# Nanobody interface with a Bacteroidota K Homology domain-containing protein

Target, a K Homology domain-containing protein from Bacteroidota: MKQSEIKVNIIGGHLDIFLSHRQDEIDSKIIKSDEILIHGNPEGLKSLAKLLIQIADLNQEKTDAKSLPLGAREHLHLIPNIELSKSSIEVIIGRLDAKGTGDFYDRFIPREL

Starting nanobody, numbered sequentially: QVQLVESGGGMVQPGGSLRLSCAASGFTFRYAAMSWVRRAPGKGPEWVSTIYSLSGYTDYADSVKGRFTISRDNAKNTLYLQMNSLKPEDTALYYCAKGNSLFRGIIEYWGQGTQVTVSS

Structure prediction before any mutation:
Amino acid sequence: MKQSEIKVNIIGGHLDIFLSHRQDEIDSKIIKSDEILIHGNPEGLKSLAKLLIQIADLNQEKTDAKSLPLGAREHLHLIPNIELSKSSIEVIIGRLDAKGTGDFYDRFIPREL
Amino acid sequence: QVQLVESGGGMVQPGGSLRLSCAASGFTFRYAAMSWVRRAPGKGPEWVSTIYSLSGYTDYADSVKGRFTISRDNAKNTLYLQMNSLKPEDTALYYCAKGNSLFRGIIEYWGQGTQVTVSS
């Protein structure tokens, strides 16, 4: 069976995803922040939402070991001028949890409650 | 006609180093996330490392982190794995692997593998 038969839907419509570097002054301090802006027409946004749900719903433990080995994580690349507008940056959307262990990346720091 | 051909395996003593190569053809290499996967004797496939396409972001299994370095040369359509401080448990058949048409982590294609043996 070719891997192309295990499909995630192709992005439809228009998606424009880019980084914005903001600088604001709050209480006489310079506050710098980076923002990711996700813009799309309705079809674009709906197609992205469908992809996100498909990644979330993937049962990595039941995925064939040749397709997803122990320790691997499902991810998607959205590429400028392919799935995304020419004005976009590359976007990688992936699972935090590794197949087999469920471990998150070492860099992950959970939010405080 | 996706082709992935691994090379650079061999026998080394514990603590030694090897550099694996994977020659790729039949697809637009720079857009593919590329991975190394290994299979130790009597075991199933184990993910080793991934290098993402345009960003060049890399990730590693905990068991090899700090010892192995994945890299790519998009001009030569070649993937590399530098393996340092090798241990007997690194003994395995090492495969180059490529994701599907959406550049997913789901593996679509495998090479034939190159044997790495670490023993005294």

All structures and outcomes here were computed from models of the interface, not measured.

## CDR loops around target Glu74 and His75

The first candidate, Tyr52→His/Asp59→Leu in the binder's CDR2, was predicted to destabilize the complex greatly. In the starting design, Tyr52 had rested against target His75 and Ile92, and Asp59 against target Tyr105. The candidate could not be placed reliably on the target, so neither replacement could be blamed individually. The starting design remained the parent, the design on which the next candidate was built and judged.

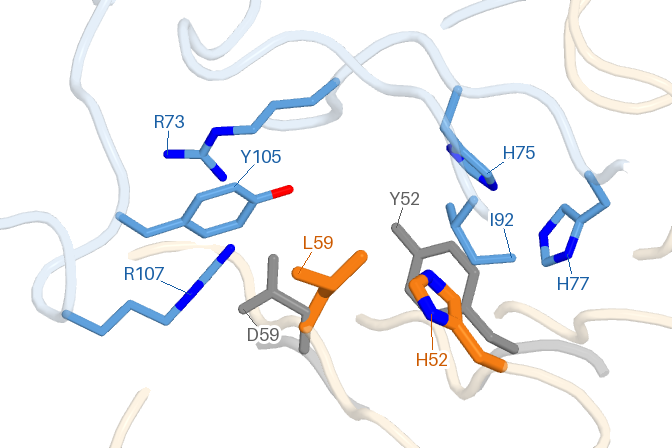
Tyr52→His/Asp59→Leu, with old side chains in gray, new ones in orange, and target residues including His75, Ile92 and Tyr105 in blue. These views use one predicted model apiece and draw its polar contacts as dashes; only those that persist from model to model count as bonds in the text.

Phe103→Asn/Ile106→His in CDR3 left predicted binding about the same, and the parent was kept. Binder position 103 only brushed the target with either side chain. His106 preserved the contacts with target Ser67 and Leu68 and still hydrogen-bonded to Glu74, which may explain the tolerance. Elsewhere, binder Tyr57 gained a hydrogen bond to target Arg107, while some nonpolar contacts disappeared.

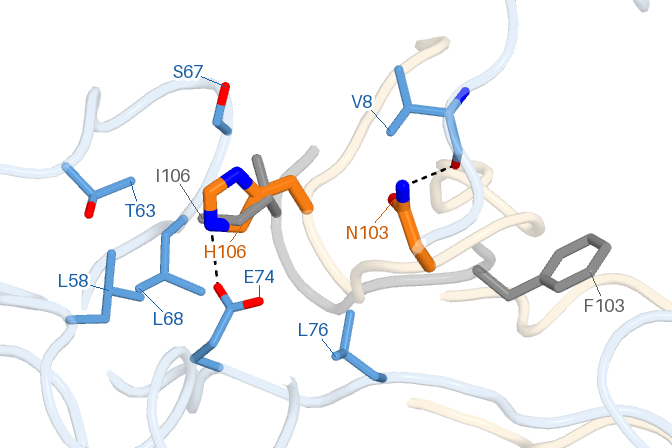
Phe103→Asn/Ile106→His with target Val8, Ser67, Leu68, Glu74 and Leu76.

Tyr31→Leu/Ile106→Gln was predicted to boost binding and became the parent. In CDR1, Leu31 met target Ile79 and Ile82 more lightly than tyrosine had. Gln106 stayed against target Ser67 and Glu74 but lost the Leu68 contact and the backbone hydrogen bond to Glu74. An amide may suit those polar neighbors, but the contact changes were losses and did not explain the gain.

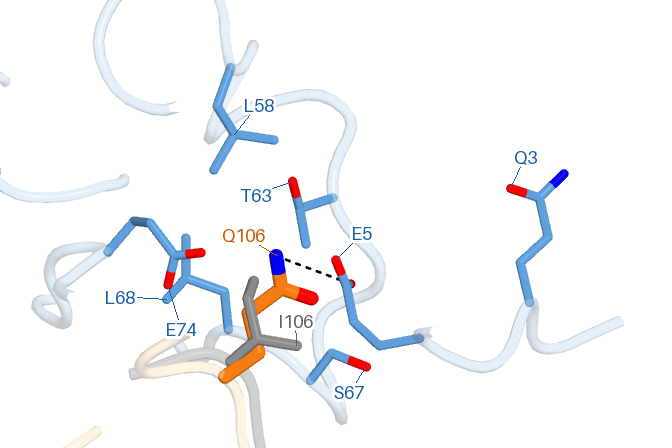
Ile106→Gln beside target Ser67, Leu68 and Glu74.

## The target's His75 strand and its surroundings

Ala33→Gln/Ser55→Tyr brought a large predicted loss and was dropped. Gln33 hydrogen-bonded to target His75 and His77, where alanine had only grazed His77. However, Tyr55 made no lasting contact, the backbone hydrogen bonds from binder positions 54 and 55 to target Glu90 vanished, and binder Tyr52 lost a hydrogen bond to His75. The disturbance of CDR2 probably outweighed the new bonds.

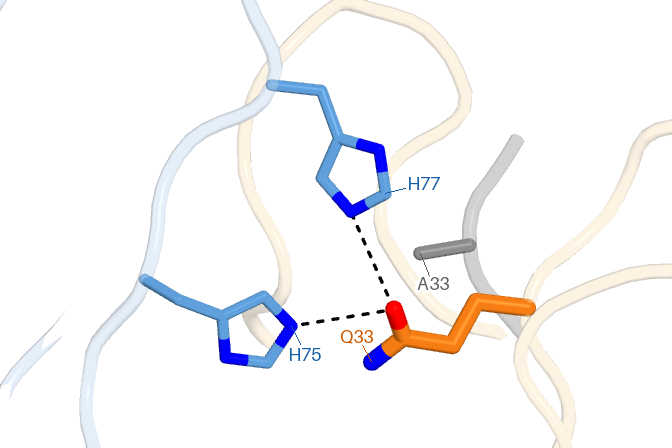
Ala33→Gln with target His75 and His77.

Ser101→Gln made no appreciable difference to predicted binding and was not adopted. Serine had no stable partner, and the longer glutamine only skimmed target Ile6 and Ile79, whose side chains cannot hydrogen-bond to an amide. A salt bridge from framework Lys65 to target Asp106 was also lost.

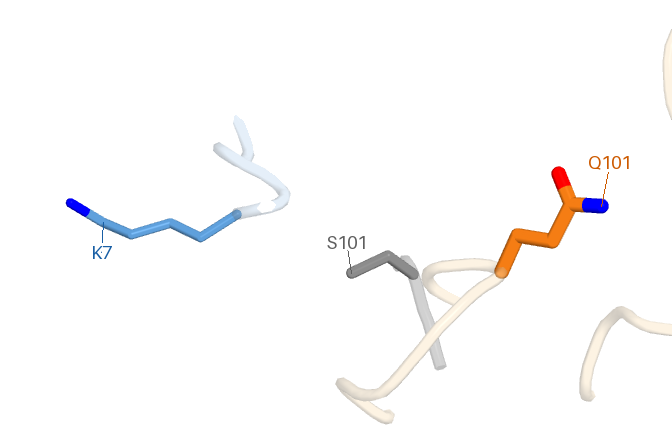
Ser101→Gln with target Lys7.

Asp59→Ser/Arg104→Lys was predicted to diminish binding sharply, so the parent stood. Asp59 had lain against target Tyr105 and hydrogen-bonded to it, whereas the shorter serine held no contact. Lys104 kept the positive charge but not arginine's salt bridge to target Glu5, and sat loosely by target His75, Leu76 and His77. Either missing interaction could have contributed.

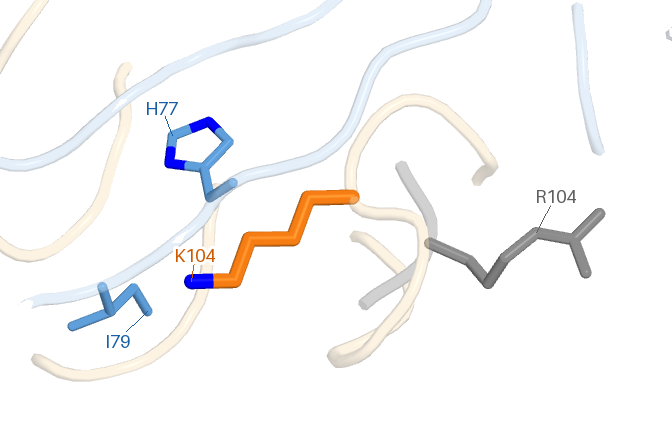
Arg104→Lys near target His77 and Ile79, with the old binder laid onto the new pose.

## CDR3 beside target Ser67

Ala33→Thr/Gln106→Ile was a predicted loss and was set aside. Thr33 remained marginal to the interface, near target His75 and His77. The restored Ile106 recovered its backbone hydrogen bond to target Glu74, and binder Arg104 gained a bond to His77. These added contacts did not account for the result.

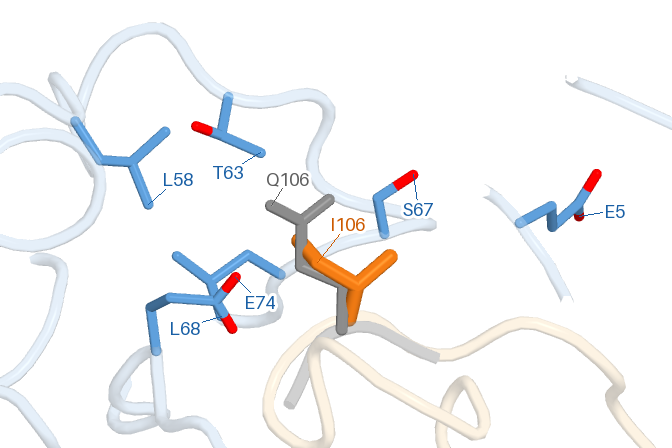
Gln106→Ile among target Leu58, Ser67, Leu68 and Glu74.

Gln106→Tyr alone was predicted to destabilize the complex. The ring retained the contacts with target Ser67 and Glu74 and extended to Leu58 and Thr63. Covering more surface was therefore not enough, and a flexible polar side chain may fit this site better than a bulky aromatic one. Gln106 stayed.

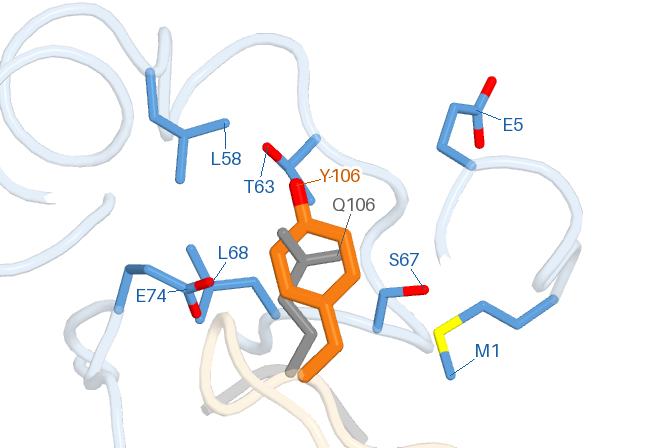
Gln106→Tyr with target Leu58, Thr63, Ser67 and Glu74.

## CDR2 at target Glu90

Ser55→Asn was predicted to diminish binding and was not kept. The backbone of Ser55 had hydrogen-bonded to target Glu90, while Asn55 made only glancing contact with Glu90 and Ile92. Tyrosine had lost the same bond, suggesting that a small residue here lets the loop backbone approach the carboxylate.

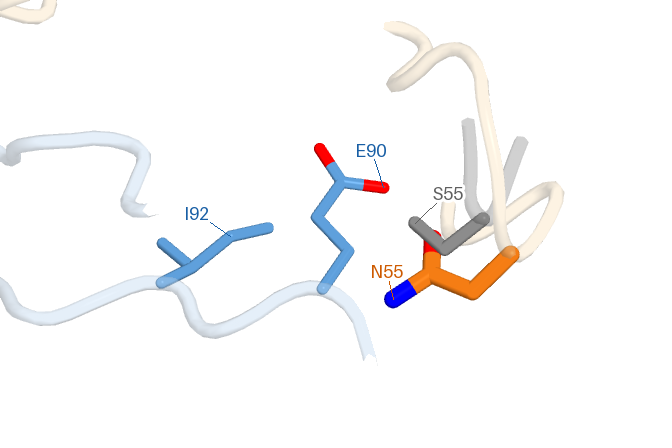
Ser55→Asn beside target Glu90 and Ile92.

Leu54→His gave a predicted loss, leaving the parent unchanged. Leucine had leaned on target Glu90 and bonded to it through the backbone, but histidine hardly reached it. The hydrogen bonds from binder Ser55 to Glu90 and from binder Tyr52 to target His75 went too. A new salt bridge between binder Asp59 and target Arg73 apparently could not compensate.

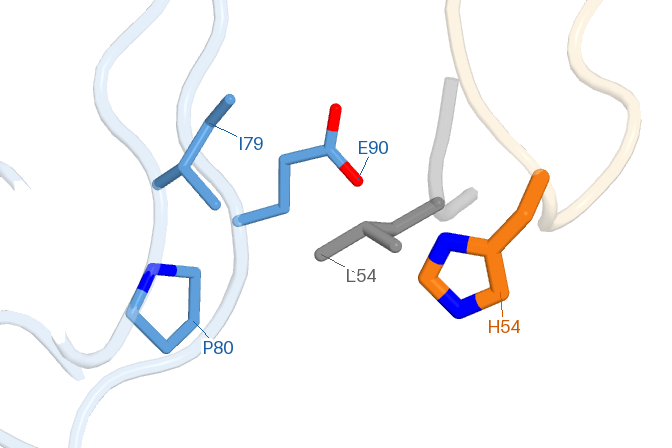
Leu54→His with target Ile79, Pro80 and Glu90.

## CDR3 along target Glu74 and His75

Arg104→Ser/Gly105→Val was predicted to stabilize the complex, and both replacements were carried forward. Position 104 traded its salt bridge with target Glu5 for a hydrogen bond to Glu74. Val105 lost glycine's bond to Glu74 but kept the backbone pairing with target His75 and settled against both residues. Binder Pro45 and Tyr57 also gained contact with target Pro69 and Ile92, respectively. Valine favors an extended backbone, which may suit pairing with a strand, although neither replacement was tested alone.

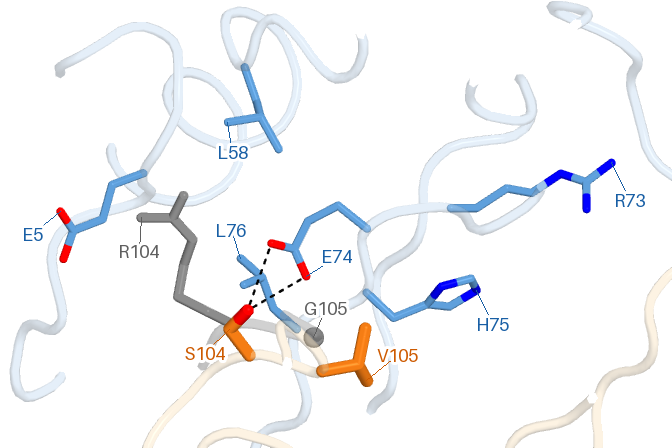
Arg104→Ser/Gly105→Val with target Glu5, Glu74, His75 and Leu76.

Leu31→Tyr/Val105→Ser was predicted to diminish binding and was discarded. In this parent, Leu31 nestled against target Ile79 and Ile82, whereas tyrosine found no steady contact. Ser105 kept the backbone pairing with target His75 and added a hydrogen bond there, but no longer lay against Glu74. The loss of close aliphatic contact at either position was a plausible cause.

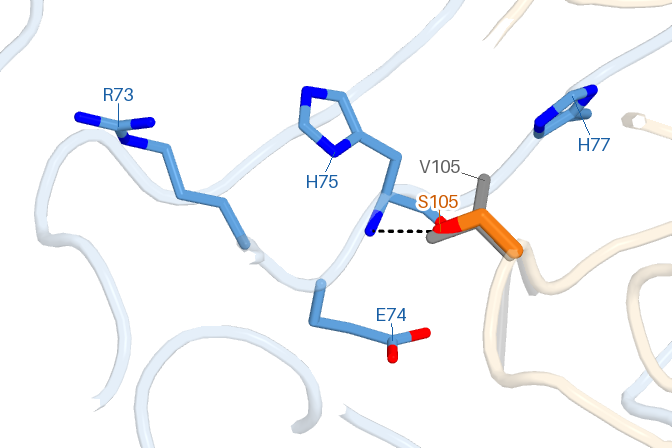
Val105→Ser beside target Arg73, Glu74, His75 and His77.

With Phe103→Ser/Val105→Gln came a predicted loss, and the parent was retained. Phe103 had by now become well engaged, contacting target Val8, Leu51, Leu78 and Glu83 and pairing with the backbone of His77. Serine gave up all of this, and Gln105 touched target His75 without the backbone bond. The ring may have mattered more here than in the starting design, where it was peripheral and asparagine was tolerated.

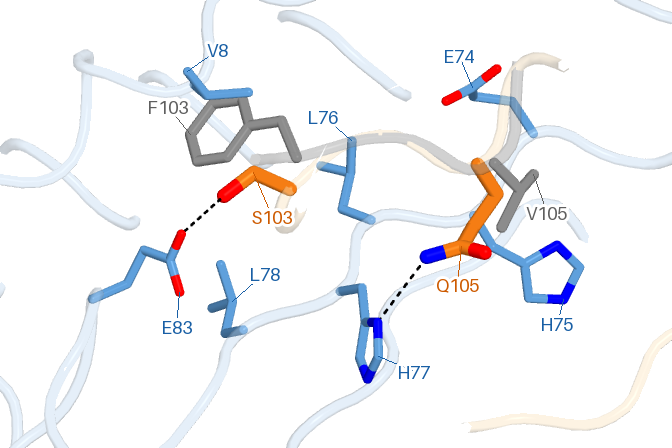
Phe103→Ser/Val105→Gln with target Val8, His75, His77, Leu78 and Glu83.

## CDR3 from target Glu83 to Pro69

Ser101→Gln, tried on the parent carrying Ser104 and Val105, was predicted to boost binding and was adopted. Serine had only grazed target His77, but glutamine reached Glu83 with a hydrogen bond. The loop's contacts shifted as well: binder Leu102 gained target Leu51 and Leu76, while Phe103 lost its backbone bond to His77. The same replacement had been neutral earlier, so the changes at 104 and 105 probably positioned the loop where the amide could find a partner.

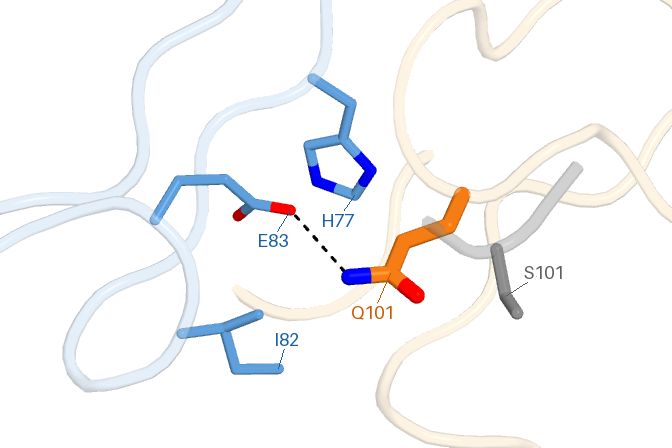
Ser101→Gln with target His77, Ile82 and Glu83.

Leu31→Ile/Ile107→Leu was predicted to leave binding essentially unchanged and was not taken forward. Ile31 still met target Ile79, and Leu107 kept both the backbone pairing with target Ser67 and the contact with Pro69. Both sites seemed to accept either aliphatic isomer, although the hydrogen bonds of binder Gln106 rearranged.

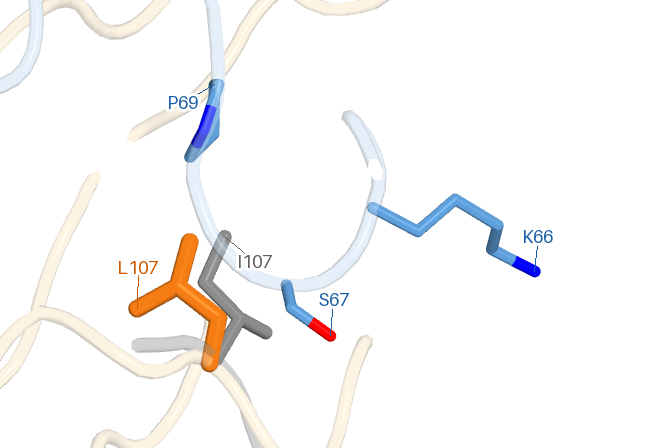
Ile107→Leu beside target Lys66, Ser67 and Pro69.

Gln101→Val/Phe103→Tyr was predicted to destabilize the complex, so the parent stayed. Valine's side chain could not hydrogen-bond to target Glu83. Phe103 had sat against target Ile55, Glu74 and Leu76, whereas tyrosine merely brushed Leu76, perhaps because its hydroxyl suited the largely nonpolar patch poorly. Binder Leu102 also lost its hold on target Leu51, Leu76 and the His77 backbone.

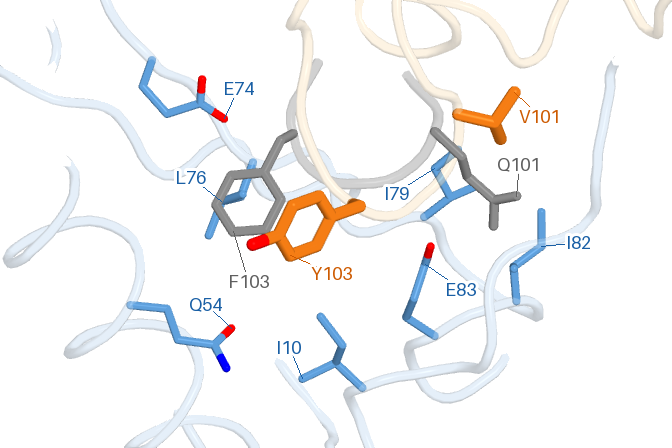
Gln101→Val/Phe103→Tyr with target Gln54, Glu74, Leu76 and Glu83.

Gln101→Phe/Phe103→Met produced a predicted loss and was rejected. Phe101 lay loosely by target Glu83 with no hydrogen bond. Met103 took up target Leu51, Leu78, Glu83 and the His77 backbone, while binder Leu102 lost Leu51 and Leu76. This resembled the arrangement before Gln101 was adopted, suggesting that the loop had slipped back.

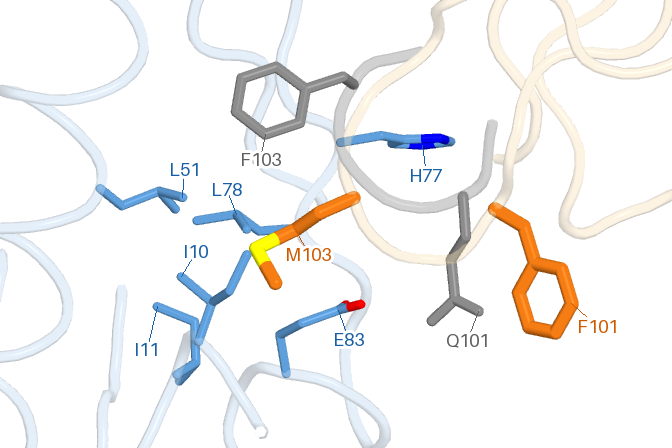
Gln101→Phe/Phe103→Met near target Leu51, His77, Leu78 and Glu83, with the old binder laid onto the new pose.

## The whole interface

The best design carried Tyr31→Leu/Ser101→Gln/Arg104→Ser/Gly105→Val/Ile106→Gln and showed a large predicted gain over the start, with a confidently modelled interface.

Final nanobody: QVQLVESGGGMVQPGGSLRLSCAASGFTFRLAAMSWVRRAPGKGPEWVSTIYSLSGYTDYADSVKGRFTISRDNAKNTLYLQMNSLKPEDTALYYCAKGNQLFSVQIEYWGQGTQVTVSS

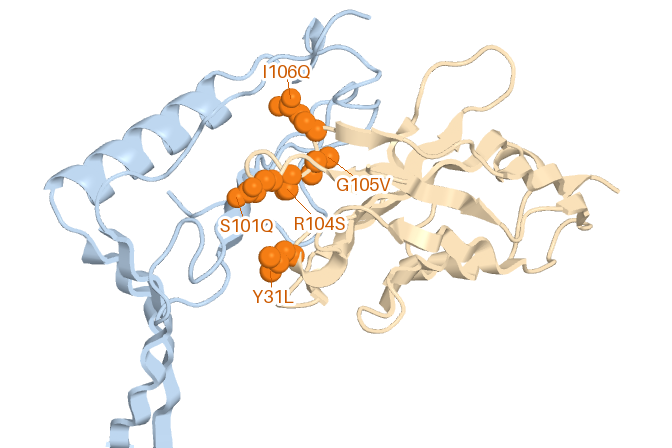
The final complex, with the target in pale blue, the binder in pale orange and the side chains that differ from the start as orange spheres.

The predictions favored a CDR3 that paired its backbone with the target, through binder Leu102 to His77, Ser104 to His75 and Ile107 to Ser67. Nonpolar binder residues at 102 and 103 covered target Leu51, Ile55 and Leu76, and a small polar residue at 104 worked together with valine at 105. Glutamines at binder positions 101 and 106 supplied hydrogen bonds, the former to target Glu83 and the latter to Ser67 and Glu74.

Outside CDR3, the models favored an aliphatic residue at 31 against target Ile79, and binder Leu54 and Ser55 presenting their backbone to target Glu90. Binder Tyr52 stayed against target His77 and Ile92, and Asp59 against target Tyr105. Framework Val37, Pro45, Trp47 and Trp110 held the target loop from Ala65 to Ala72 but were never varied.

The predictions argued against histidine at binder position 54, larger residues at 55 and tyrosine at 106. On the evidence of paired replacements only, they also discouraged changing Tyr52 or Asp59, or disturbing Gln101, Phe103 and Val105 once these were engaged. Added bulk or new hydrogen bonds brought no predicted benefit when the backbone bonds to target Glu90 were lost.